Client: The target is an NYN domain-containing protein: MVLKRFKDKVNSEPNVAVFVDGPNVVRKEFDLDLDALRETIEDVGNIKVGKVFLNQYASDGLIEAIVSQGFEAELGLGGEKAKESDVDVYMAVSAMESVFKNEIDTVVLVTRDTDFLPVIQKAKEHGKDTVIIGMEPGFSTALKNAADKVVTLD

The starting nanobody, numbered sequentially along its chain, is: QVQLQESGGGLVQAGGSLRLSCAASGTTSGISIPGWYRQAPGKERELVASIFTDDSTFYADSVKGRFTISRDNAKNTVYLQMNSLKPEDTAVYYCAVFAISLGRSLTIDDYWGQGTQVTVSS

Consultant: All structures and binding effects here are computed, not measured.

Client: What does Asp110→Leu do in the binder's CDR3?

Consultant: Predicted affinity decreases. Asp110 forms a salt bridge with target Lys122, while leucine finds no lasting partner. Losing that charge pair is the likely cost, and the starting design remains the running best.

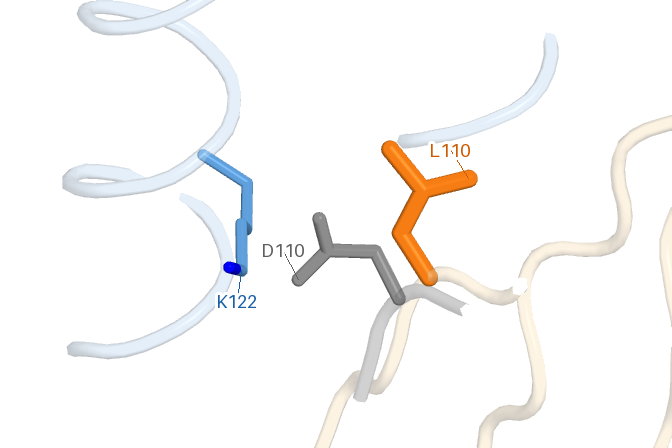
Asp110→Leu beside target Lys122, with the old side chain gray, the new one orange and target residues blue. Each close-up shows one of several predicted models, with close polar atoms joined by dashes; a bond that most other predictions lack is treated as absent in the text.

Client: And Gly30→Leu in CDR1?

Consultant: Computed binding goes down, so glycine stays. Neither residue keeps contact with the target. Binder Asp110 ends up near the similarly charged target Glu125, which may be unfavorable, but nothing at position 30 directly explains the result.

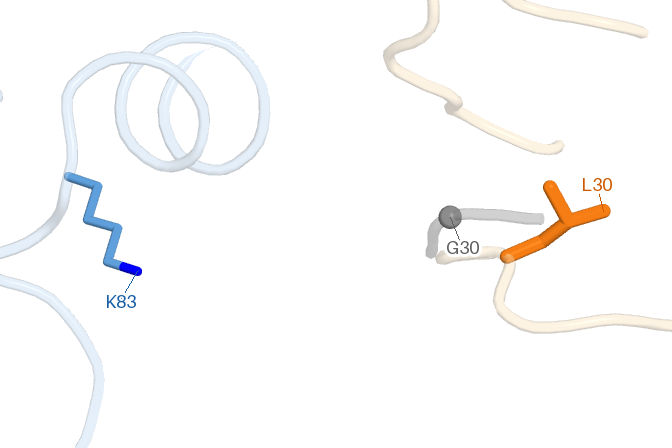
Gly30→Leu, shown with target Lys83.

Client: What about Phe98→Gln in CDR3?

Consultant: This replacement lowers predicted affinity and is dropped. The binder's ring lies against target Phe100 and His126, whereas glutamine keeps only the first contact. A flexible, polar amide probably covers this aromatic patch less well.

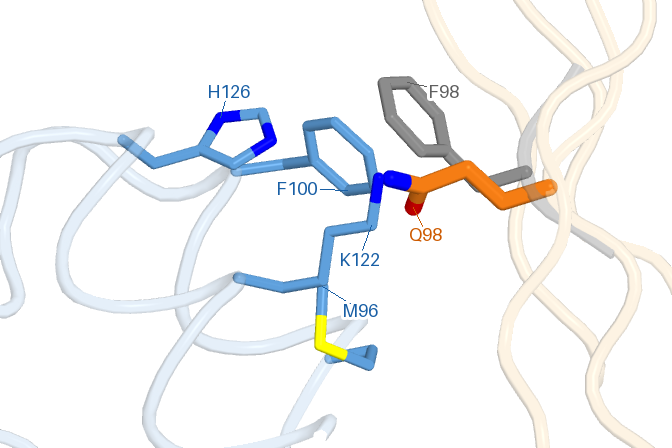
Phe98→Gln among target Met96, Phe100, Lys122 and His126.

Client: How does Leu102→Arg fare in the same loop?

Consultant: Predicted affinity increases, and the variant becomes the running best. Leucine rests against target Asp86 and Val89. Arginine instead forms salt bridges with target Asp88 and Asp115, so its long, positive side chain appears to suit this acidic patch, at least in the present design.

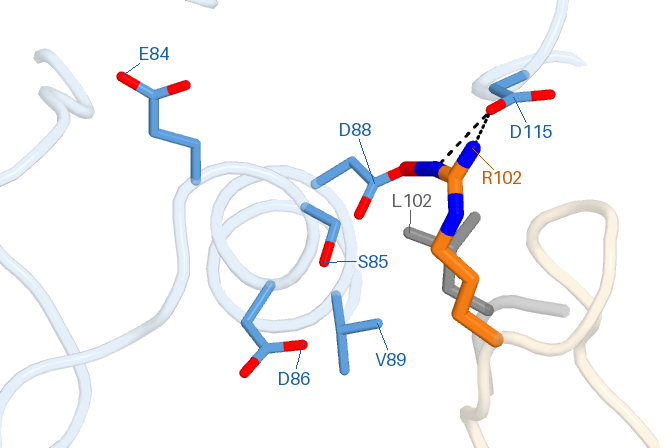
Leu102→Arg with target Asp86, Asp88, Val89 and Asp115.

Client: What happens with Thr28→Ile in CDR1?

Consultant: Computed binding goes up, so Ile28 joins Arg102 in the running best. Neither threonine nor isoleucine steadily touches the target. Elsewhere, binder Tyr37 gains a hydrogen bond to target His126, while binder Ile33 loses contact with target Met96 and Glu97. The benefit seems indirect, perhaps through loop shape.

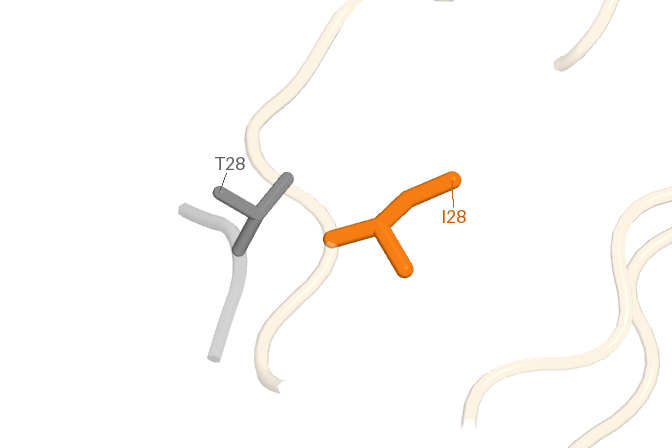
Thr28→Ile, with no target residue close enough to draw.

Client: And Ile28→Gly at that position?

Consultant: Predicted affinity decreases, and Ile28 is kept. Glycine is also away from the target. Binder Ile33 recovers its lost contacts, but the Tyr37 hydrogen bond disappears, as does some packing by binder Phe58 and Phe98. This again suggests that position 28 influences how other residues settle.

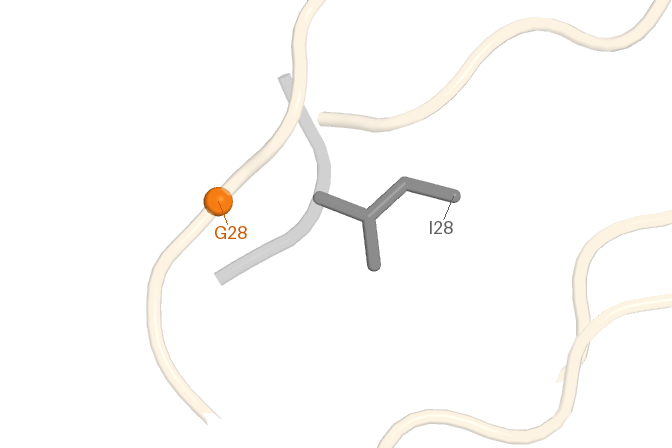
Ile28→Gly, with no target residue within drawing range.

Client: What does Phe52→Lys do in CDR2?

Consultant: Computed binding goes down sharply, so the variant is set aside. Phe52 nestles against target Glu97, Phe100 and Lys101. With lysine, the nanobody docks differently, and position 52 meets target Glu64 and Ser68. The ring likely helps anchor the original arrangement.

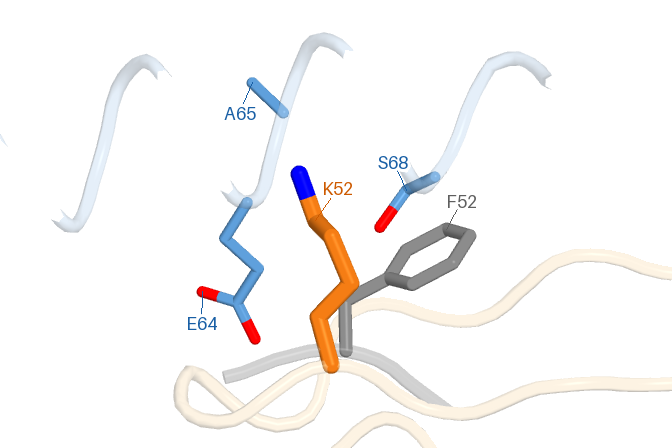
Phe52→Lys with target Glu64, Ala65 and Ser68, the earlier binder superimposed on the variant.

Client: How about reversing a CDR3 charge with Arg104→Glu?

Consultant: Predicted affinity is essentially unchanged. Neither side chain holds on to the target, which may be why the charge matters so little. The running best keeps arginine.

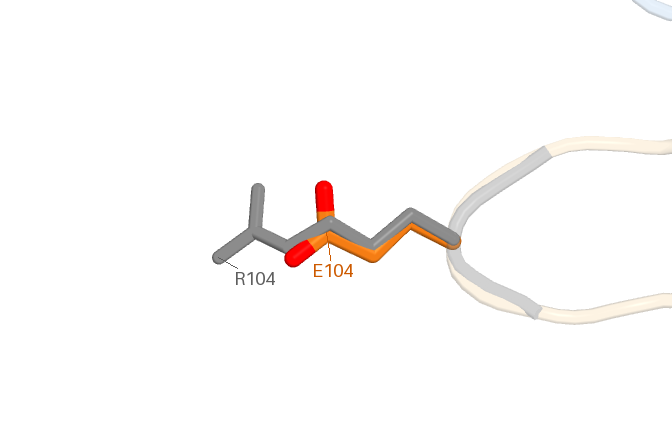
Arg104→Glu, with no target residue near enough to show.

Client: Back in CDR2, what about Phe52→Gly?

Consultant: There is a large decrease in predicted affinity. Glycine only grazes target Glu97, and the ring's contacts with target Phe100 and Lys101 are gone. Together with the lysine variant, this suggests the site needs a broad nonpolar surface. Phe52 stays.

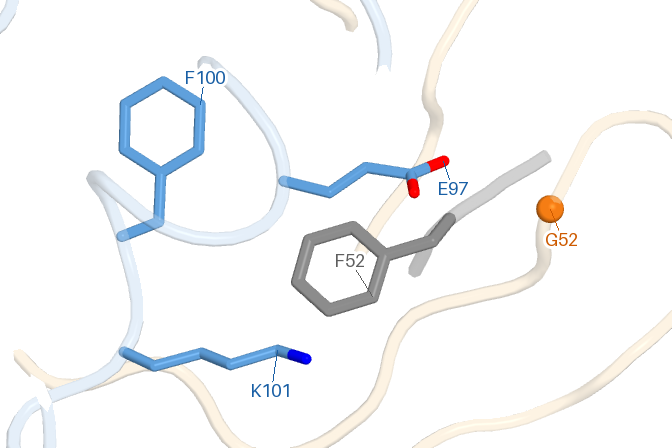
Phe52→Gly facing target Glu97, Phe100 and Lys101.

Client: And Phe58→Ser, also in CDR2?

Consultant: Computed binding goes up, making this the running best. Phenylalanine touches target Phe100, Lys101 and Asn102, while serine touches only Lys101. However, binder Ile33 regains target Met96 and Glu97. A smaller residue here may let the neighboring hydrophobic contacts seat better.

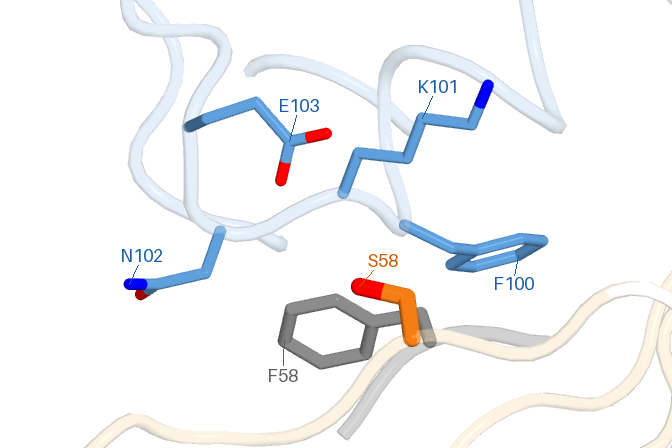
Phe58→Ser alongside target Phe100, Lys101, Asn102 and Glu103.

Client: What does the adjacent Tyr59→Thr do?

Consultant: It leaves computed binding about level. Both residues merely brush target Asn102, so the ring apparently adds little at this edge of the interface. The replacement is not carried forward.

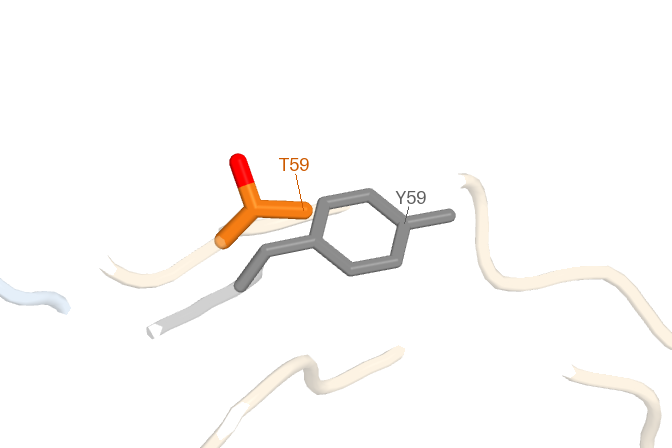
Tyr59→Thr, with no target residue close enough to draw.

Client: And Ser105→Arg in CDR3?

Consultant: Predicted affinity hardly moves, and serine stays. Either side chain makes only glancing contact with target Asp115. Arginine forms no salt bridge there, so being near an opposite charge seems insufficient.

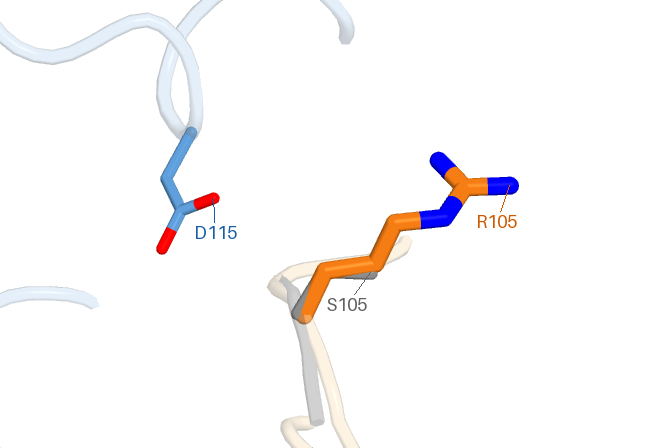
Ser105→Arg near target Asp115.

Client: How does Ile108→Thr turn out, further along CDR3?

Consultant: Computed binding goes down, so isoleucine is retained. It fits among target Met96, Pro118, Val119 and Lys122, whereas threonine reaches only Pro118. Binder Phe98 also loses target His126, and binder Asp110 approaches target Glu125. The smaller, more polar side chain probably underfills a largely hydrophobic pocket.

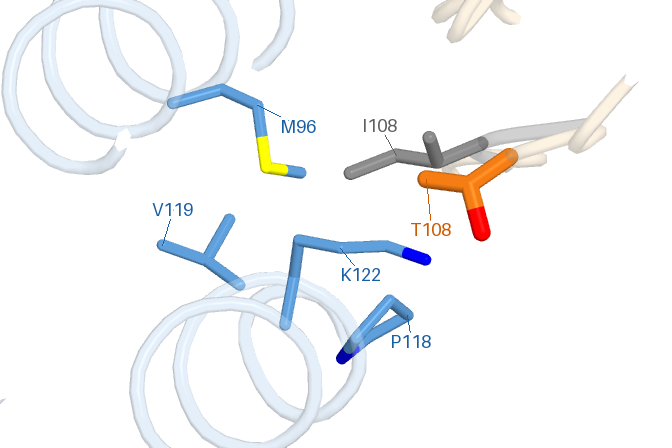
Ile108→Thr among target Met96, Pro118, Val119 and Lys122.

Client: What about Ser58→Asp in CDR2?

Consultant: Predicted affinity stays about the same, and Ser58 remains. Aspartate keeps the contact with target Lys101 and adds a hydrogen bond to the backbone of target Asn102. The cost of stripping water from the charged group may offset that bond.

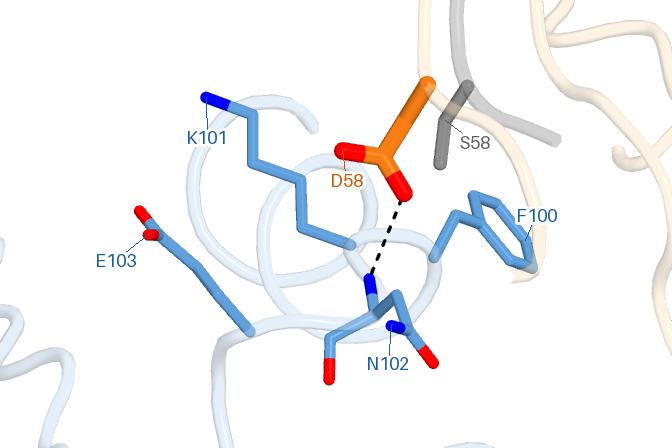
Ser58→Asp alongside target Phe100, Lys101, Asn102 and Glu103.

Client: What happens on restoring the original residue with Arg102→Leu?

Consultant: Computed binding holds roughly steady, so the running best keeps arginine. Leucine gives up the salt bridges to target Asp88 and Asp115, retains target Ser85 and picks up target Val89. Nonpolar packing may compensate. Arginine's earlier advantage seems to depend on the rest of the binder, and the contacts do not show why.

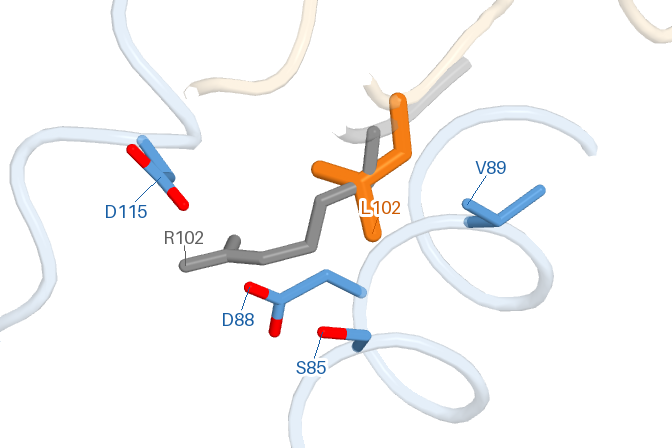
Arg102→Leu with target Ser85, Asp88, Val89 and Asp115.

Client: And Ile33→Lys in CDR1?

Consultant: Predicted affinity decreases steeply, and isoleucine stays. It lies against target Met96, Glu97 and Phe100, but lysine keeps only Glu97. Binder Thr53 also loses a hydrogen bond to that glutamate, and binder Phe98 loses target His126. A charge probably fits poorly on this hydrophobic surface, even beside an acidic residue.

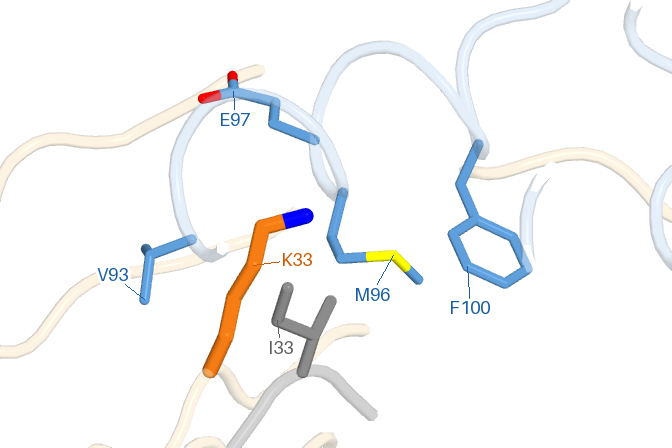
Ile33→Lys facing target Val93, Met96, Glu97 and Phe100.

Client: Which design is best overall?

Consultant: The one carrying Thr28→Ile, Phe58→Ser and Leu102→Arg. Its predicted affinity is far above that of the starting design, and its interface is modelled with confidence.

Its sequence is: QVQLQESGGGLVQAGGSLRLSCAASGTISGISIPGWYRQAPGKERELVASIFTDDSTSYADSVKGRFTISRDNAKNTVYLQMNSLKPEDTAVYYCAVFAISRGRSLTIDDYWGQGTQVTVSS

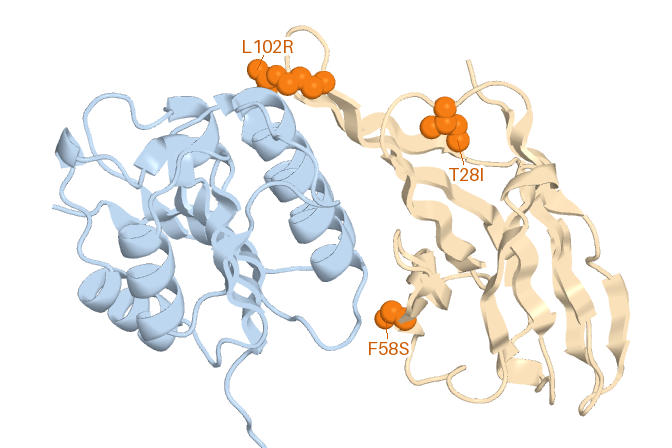
The whole final complex, with the target pale blue, the binder pale orange and side chains that differ from the start as orange spheres.

Client: So what does this target want from a binder?

Consultant: The predictions favor nonpolar side chains against its helices. Binder Ile33 and Phe52 cover the surface around target Phe100, binder Phe98 spans that ring and target His126, and binder Ile108 fills the pocket by target Met96 and Val119. Binder Leu106 adds packing, and binder Tyr37 and Thr53 add hydrogen bonds, though no variant replaces these three.

Around that core, the predictions favor an acidic residue at binder position 110 to pair with target Lys122, a small polar one at 58, and isoleucine at 28, apparently for indirect reasons. Arginine and leucine serve about equally at 102 in the final design. The models argue against lysine at 33 or 52, glycine at 28 or 52, polar replacements at 98 or 108, and leucine at 30 or 110.